Interviewer: The target is regulatory protein Spx from Pseudomonadota: MITVFGIRNCDTMKKAFAWLEANGVPYEFCDYRQPGVVAALLPEWNRHAGWQALLNTRGLTWRRLAADERAGIDEERALSLMVAHPTLIRRPVVACGGQLLVGFSPECFASLLDAGSVGQRMPDGEAVQGGHGS

The starting nanobody, numbered sequentially along its chain, is: QVQLQESGGGLVQPGGSLRLSCAASGFTFSNYTMSWVRQAPGEGREWVSTISRDGSSTYYADSVEGRFTIARDNVKNTLYLLMDSLKSDDTAVYYCARTDISSALSLFSYWGQGTQVTVSS

Backbone model:
Amino acid sequence: MITVFGIRNCDTMKKAFAWLEANGVPYEFCDYRQPGVVAALLPEWNRHAGWQALLNTRGLTWRRLAADERAGIDEERALSLMVAHPTLIRRPVVACGGQLLVGFSPECFASLLDAGSVGQRMPDGEAVQGGHGS
Amino acid sequence: QVQLQESGGGLVQPGGSLRLSCAASGFTFSNYTMSWVRQAPGEGREWVSTISRDGSSTYYADSVEGRFTIARDNVKNTLYLLMDSLKSDDTAVYYCARTDISSALSLFSYWGQGTQVTVSS
Repeated sequence: MITVFGIRNCDTMKKAFAWLEANGVPYEFCDYRQPGVVAALLPEWNRHAGWQALLNTRGLTWRRLAADERAGIDEERALSLMVAHPTLIRRPVVACGGQLLVGFSPECFASLLDAGSVGQRMPDGEAVQGGHGS
Repeated sequence: QVQLQESGGGLVQPGGSLRLSCAASGFTFSNYTMSWVRQAPGEGREWVSTISRDGSSTYYADSVEGRFTIARDNVKNTLYLLMDSLKSDDTAVYYCARTDISSALSLFSYWGQGTQVTVSS
């Protein structure tokens, strides 16, 4: 199962959804502005992709930050900002079988054609197979 | 298999303190980010706090920041929530939850049975 994180009604997200649908890749969507989503998942997202890949410094939210909030950005500061301002996170974030893709391009998403049909063990040696509520 | 068992809930007066524990088994505890989630009567589940694998990063909901402290002991495979300055609005069943990169739609894919915290004067 593919999980797509982001914000609905964004041009990049619409392109990602269209690509997944055109290629027959089943997915679930999660709006990461929901309370707790970023805080719960960002430590793992950072471990897999790194904060520099996750932080969107080309958008309006970044430009609206105070200059002292942007200065000398490092891992700890970037994570803190992304929890406080989820729109600072590049979208989509796509989780598939313990792999993480950040941003949309057909080249990047092409890897999902191999992995997206498989519900595999997580890379940390623990099996996770959509076991919600049990 | 994955098991999470919460304990430490109870009845307390406003301003009181409680320490919740969550015993984990059936997985390598130190490989996972862990969270506390609560559910008040008649309401949906509310995220409370999250702690990273090694405990180096902690995050709190605005409603509890400054009053609650999340901690973990990776030797004892136990997650904790230290609750101070409790208010009636903190009355809820508290759940321990394991999180990973694929669990956001069901943020609580693996959770315990819950422990009741009741704050009343």

All structures and mutation effects here are computed predictions, not measurements.

S109D changes a CDR3 serine with no stable target contact. Does it favour binding?

Designer: It is predicted to, and this becomes the working design. Asp109 only grazes target His132, but the binder shifts and its Thr33 gains packing against target Pro43, so the benefit may be indirect.

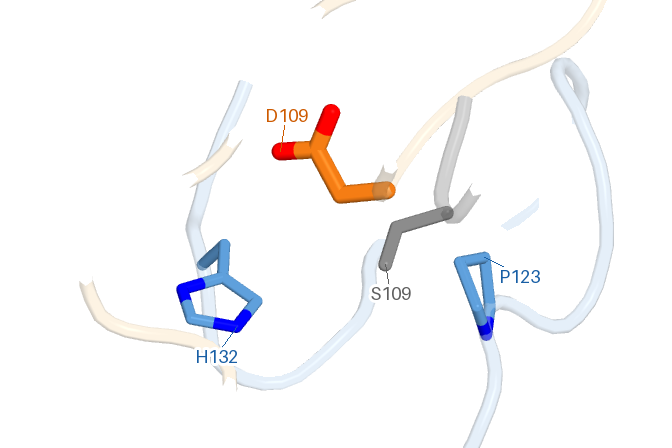
S109D near target Pro123 and His132, with the old side chain gray, the new one orange and the target blue. These views use one predicted model apiece and draw its polar contacts as dashes; some don't hold up in repeat predictions, and the text doesn't count them.

Interviewer: Y59T shrinks a CDR2 tyrosine lying against target Ala39, Pro43 and Val83. Would it beat the working design?

Designer: Probably not; it is predicted to fall far short, with no reliable binding arrangement. Threonine is likely too small to cover that nonpolar patch.

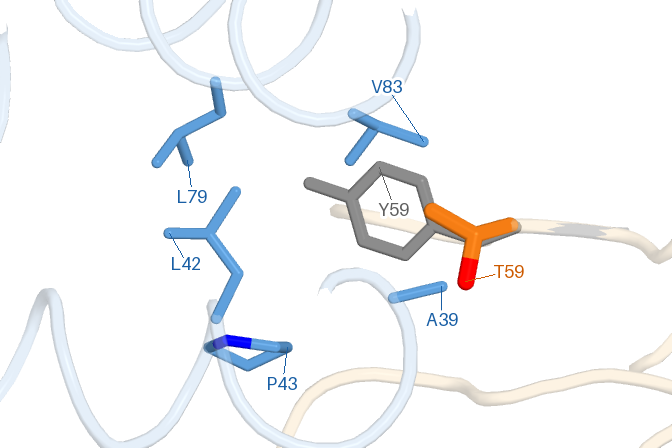
Y59T beside target Ala39, Pro43 and Val83.

Interviewer: Next come D100E, A104S, L105H and L107K in CDR3. Asp100 has no lasting contact. On the target, Ala104 meets Ile2 and hydrogen-bonds to Thr3, Leu105 brushes Met1, Thr3 and Glu28, and Leu107 covers Val37 and Leu41. What is the effect on affinity?

Designer: Strongly negative, as modelled. Glu100 grazes target Leu41, Ser104 loses contact, His105 bonds to target Pro35's backbone, and Lys107 forms a salt bridge with target Glu28. These polar contacts may not repay the lost hydrophobic packing, though no mutation is isolated.

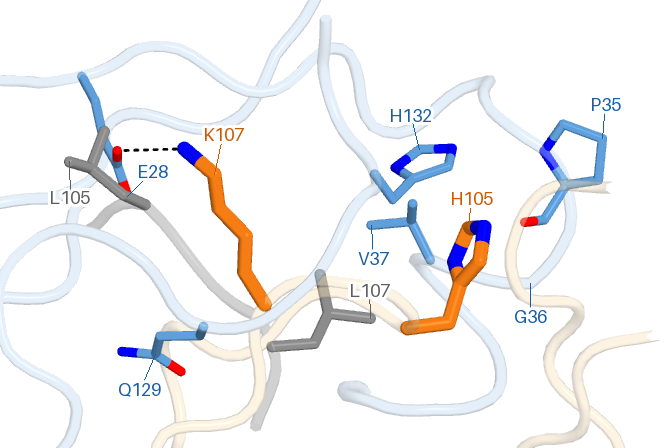
L107K and L105H near target Glu28, Pro35 and Val37.

Interviewer: T50V alters a CDR2 contact with target Ala39 and Ala40, while D109F replaces the aspartate skimming target His132. Does this variant bind more strongly?

Designer: No, predicted binding is much weaker, with no dependable pose. Either the lost hydroxyl or the swap from charge to ring could be responsible.

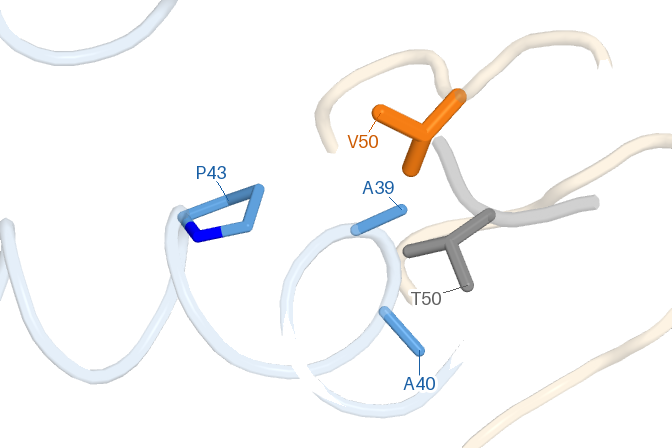
T50V beside target Ala39, Ala40 and Pro43.

Interviewer: S106R puts a positive charge at a CDR3 position without steady contacts. Is that favourable?

Designer: It is predicted to disfavour binding. Arg106 reaches target Ala127 and the pose moves, but that contact doesn't explain the loss.

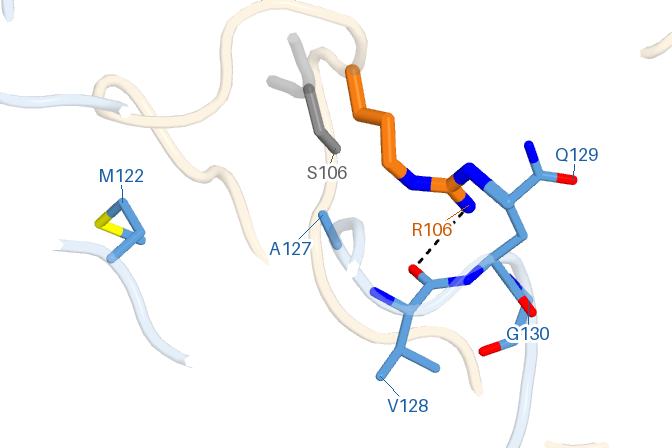
S106R near target Met122 and Ala127.

Interviewer: S103R changes an unengaged CDR3 serine, and L107I reshapes the leucine on target Val37 and Leu41. Would they beat the working design?

Designer: Probably not; they are predicted to be about even, so neither is kept. Arg103 brushes target Thr3 and Phe5, while Ile107 preserves both hydrophobic contacts, suggesting either isomer fits.

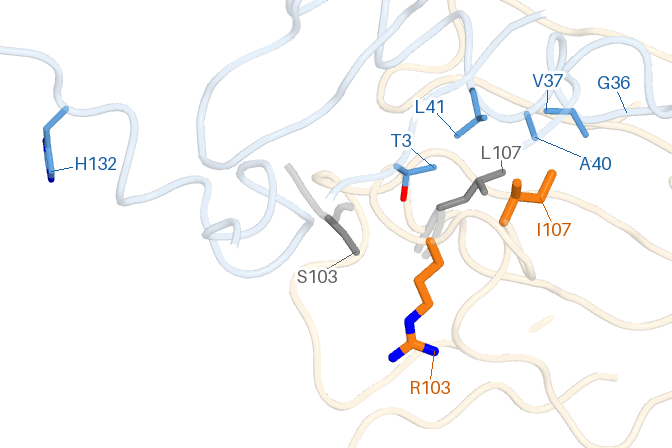
L107I and S103R near target Thr3, Val37 and Leu41.

Interviewer: S106D gives the binder's unengaged Ser106 a negative charge. What is its effect on affinity?

Designer: The computed effect is strongly negative, and no convincing pose emerges. Since both charges hurt, this loop position may prefer something small and neutral.

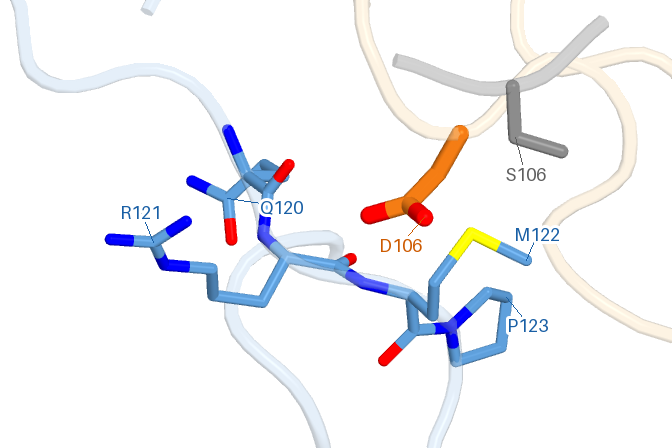
S106D near target Gln120, Arg121 and Met122.

Interviewer: D109G removes the side chain grazing target His132. Is binding stronger?

Designer: No, it is predicted to weaken. Gly109 makes no stable contact, and binder Leu107 leaves target Leu41, although binder Thr99 gains Ala40 and Leu41 there. Aspartate may help position CDR3 better than glycine or serine does.

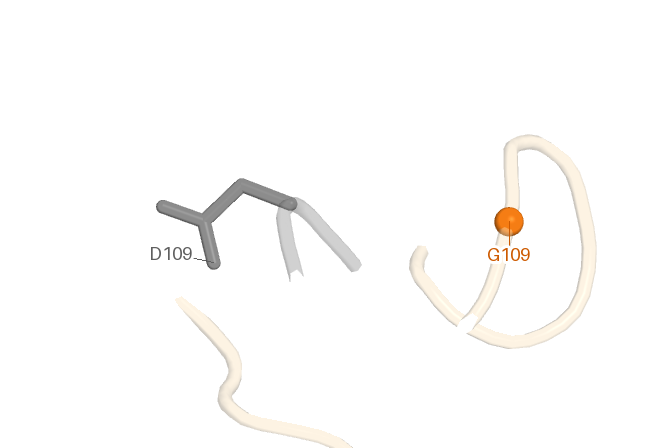
D109G, with no target residue close enough to draw.

Interviewer: Consider T33L, R53Y, D100G and S102R. In CDR1, Thr33 touches target Pro43 and hydrogen-bonds to Glu44. In CDR2, Arg53 pairs with that glutamate and lies against target Arg47. Asp100 is unengaged, and Ser102 skims target Gly98. Do these favour binding?

Designer: They heavily disfavour it in the prediction, leaving no trustworthy pose. Removing two polar partners of target Glu44 is a plausible cause, but four mutations blur the blame.

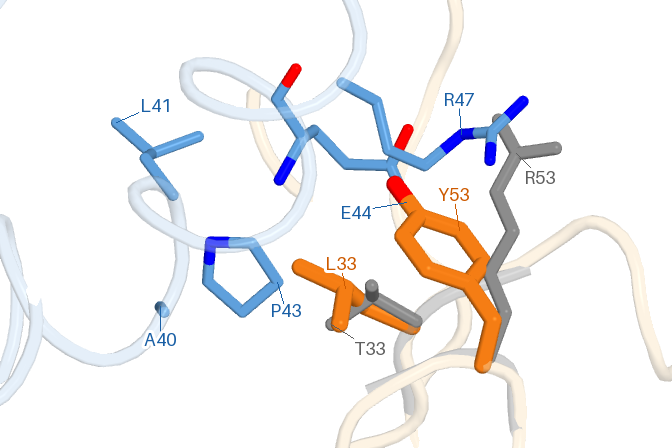
T33L and R53Y beside target Pro43, Glu44 and Arg47.

Interviewer: S57H enlarges a CDR2 serine grazing target Leu79, and A104G trims the alanine on target Ile2 and Thr3. Would this beat the working design?

Designer: Most likely, by the prediction, and both are kept. His57 hydrogen-bonds to target Glu75 and Glu76 and rests against Leu79. Gly104 only brushes target Thr3 and Phe5, but binder Ser102 gains a bond to target Gly98's backbone. Histidine's reach, glycine's flexibility or both could help.

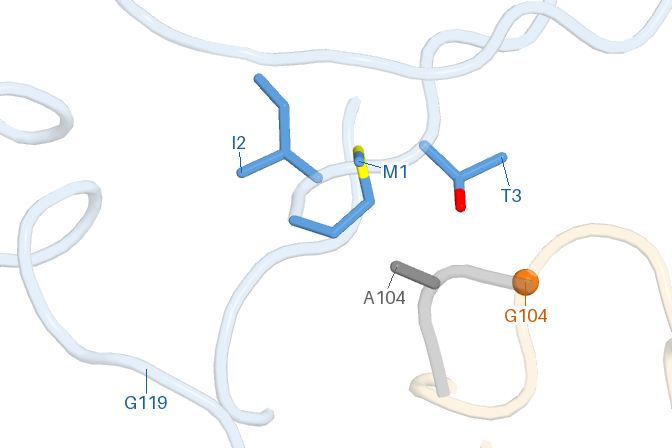
A104G near target Met1, Ile2 and Thr3.

Interviewer: R98N changes a CDR3 arginine without steady contacts, and G104Y adds a ring to the glycine by target Thr3 and Phe5. What happens to affinity?

Designer: The predicted effect is sharply negative. Asn98 stays unengaged and Tyr104 meets target Cys30 and Val37, while binder Leu105 loses its packing and Ser102 its hydrogen bond. The ring may displace the loop, or Arg98 may have supported it.

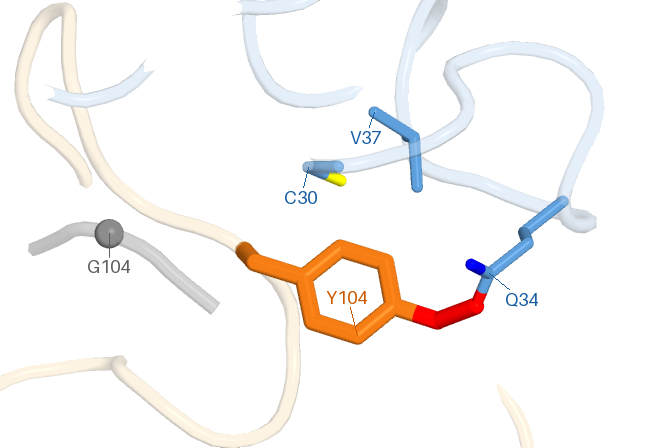
G104Y near target Cys30, Gln34 and Val37.

Interviewer: Now T33S, S52R, S102K and G104D. On the target, Thr33 holds Pro43 and Glu44, Ser52 touches Pro43, Ser102 bonds to Gly98, and Gly104 brushes Thr3 and Phe5. Is binding stronger?

Designer: No, it is computed to be far weaker, without a credible pose. Three larger, charged residues may crowd the interface, though their effects can't be separated.

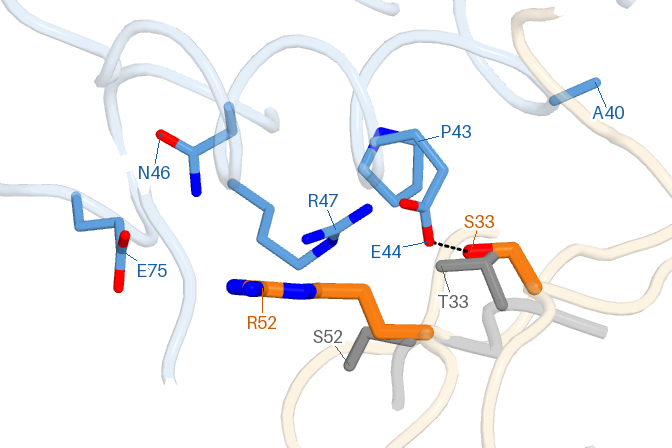
T33S and S52R near target Pro43, Glu44 and Arg47.

Interviewer: Take R53W, L105F, S106G and L107I. Arg53 sits by target Glu44 and Arg47, Leu105 on target Glu28 and Cys30, and Leu107 on target Val37 and Leu41, while Ser106 is unengaged. Do they favour binding?

Designer: They are predicted to, and all four join the working design. Trp53 lies against target Arg47, giving up a salt bridge but removing a like-charge pairing. Phe105 covers target Met1, Ile2 and Glu28, Gly106 makes a backbone hydrogen bond to target Thr3, and Ile107 adds target Phe5. Better packing and less repulsion may both contribute.

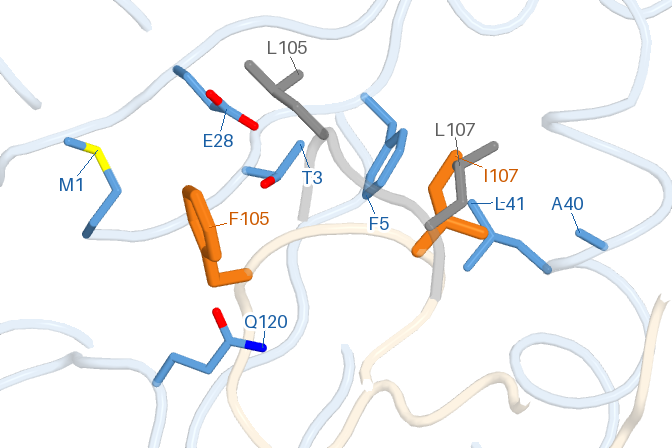
L105F and L107I near target Met1, Phe5, Glu28 and Leu41.

Interviewer: Next are H57N, Y59M, R98L and F108Y. His57 now engages target Glu76 and Leu79, Tyr59 covers its nonpolar patch, Arg98 is unengaged, and Phe108 touches target Ala40. Would this variant come out ahead?

Designer: Probably not; it is predicted to fall far behind. Asn57 loses the hydrogen bond and Tyr108 only skims target Ala40, although Met59 keeps the patch and Leu98 reaches target Pro123. Binder Thr50, Ser52 and Thr99 also lose contacts, suggesting a looser hold on the target helix.

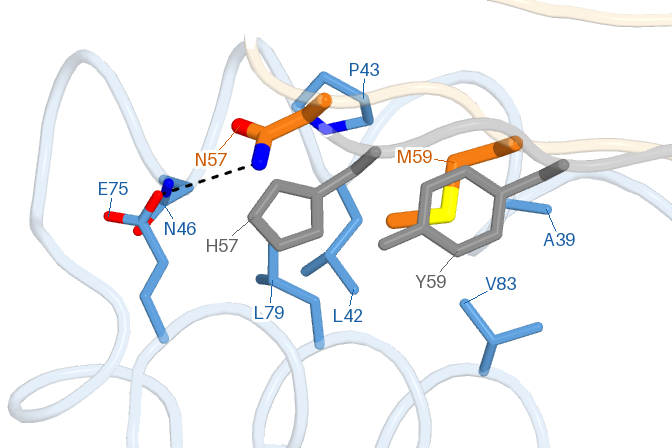
Y59M and H57N near target Pro43, Glu75, Leu79 and Val83.

Interviewer: Y110T replaces a CDR3 tyrosine grazing target Ser134. Is the effect positive, negative or null?

Designer: Essentially null, as predicted, and it isn't kept. Thr110 has no stable contact, and binder Thr33 loses a backbone hydrogen bond. The ring apparently contributes little.

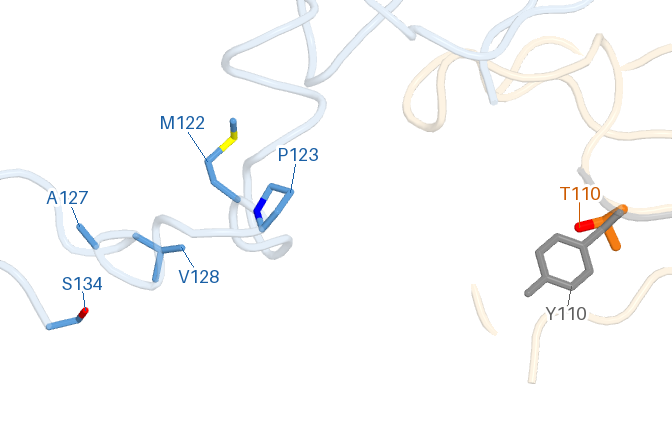
Y110T near target Pro123 and Ser134.

Interviewer: T33D changes the threonine that touches target Pro43 and hydrogen-bonds to Glu44. Does it bind more strongly?

Designer: No, modelled binding is far weaker, with no reliable pose. A carboxylate here would probably repel the glutamate.

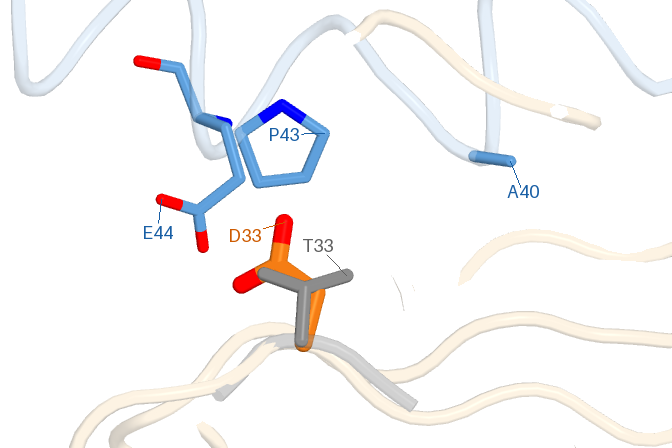
T33D beside target Ala40, Pro43 and Glu44.

Interviewer: I101F enlarges a CDR3 residue against target Glu44, His48 and Ala95, and G106Q replaces the glycine bonded to target Thr3. Do they favour binding?

Designer: They are predicted to disfavour it. Phe101 reaches target Trp45, Gly98 and Leu100, but Gln106 loses the backbone bond. That fits a preference for small residues at 106, though phenylalanine may share the blame.

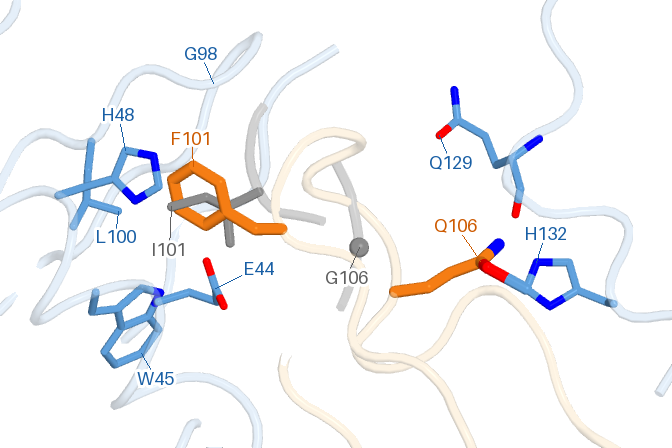
I101F and G106Q near target Glu44, Trp45, His48 and Leu100.

Interviewer: Which design is best overall?

Designer: The one carrying R53W, S57H, A104G, L105F, S106G, L107I and S109D. It has a confidently modelled interface and is predicted to bind far better than the start: QVQLQESGGGLVQPGGSLRLSCAASGFTFSNYTMSWVRQAPGEGREWVSTISWDGSHTYYADSVEGRFTIARDNVKNTLYLLMDSLKSDDTAVYYCARTDISSGFGIFDYWGQGTQVTVSS

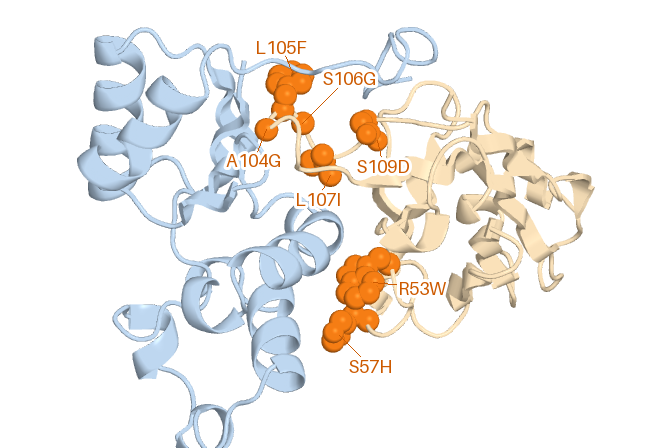
The final complex, with the target pale blue, the binder pale orange and mutated side chains as orange spheres.

Interviewer: What does this target want from a binder?

Designer: The predictions favour a close fit around target Ala39 to Arg47, with a neutral hydrogen-bonding threonine at binder position 33 and a broad ring at 59. Aspartate at 109 also helps, perhaps indirectly.

With support only from combined mutations, they favour Trp53 against target Arg47, His57 by target Glu76, hydrophobic residues at binder positions 105 and 107, and glycines at 104 and 106 whose backbones bond to target Thr3.

In the binder, they argue against an acid at 33, a short side chain at 59, charge at 106 and, less certainly, trading hydrophobic CDR3 packing for polar contacts.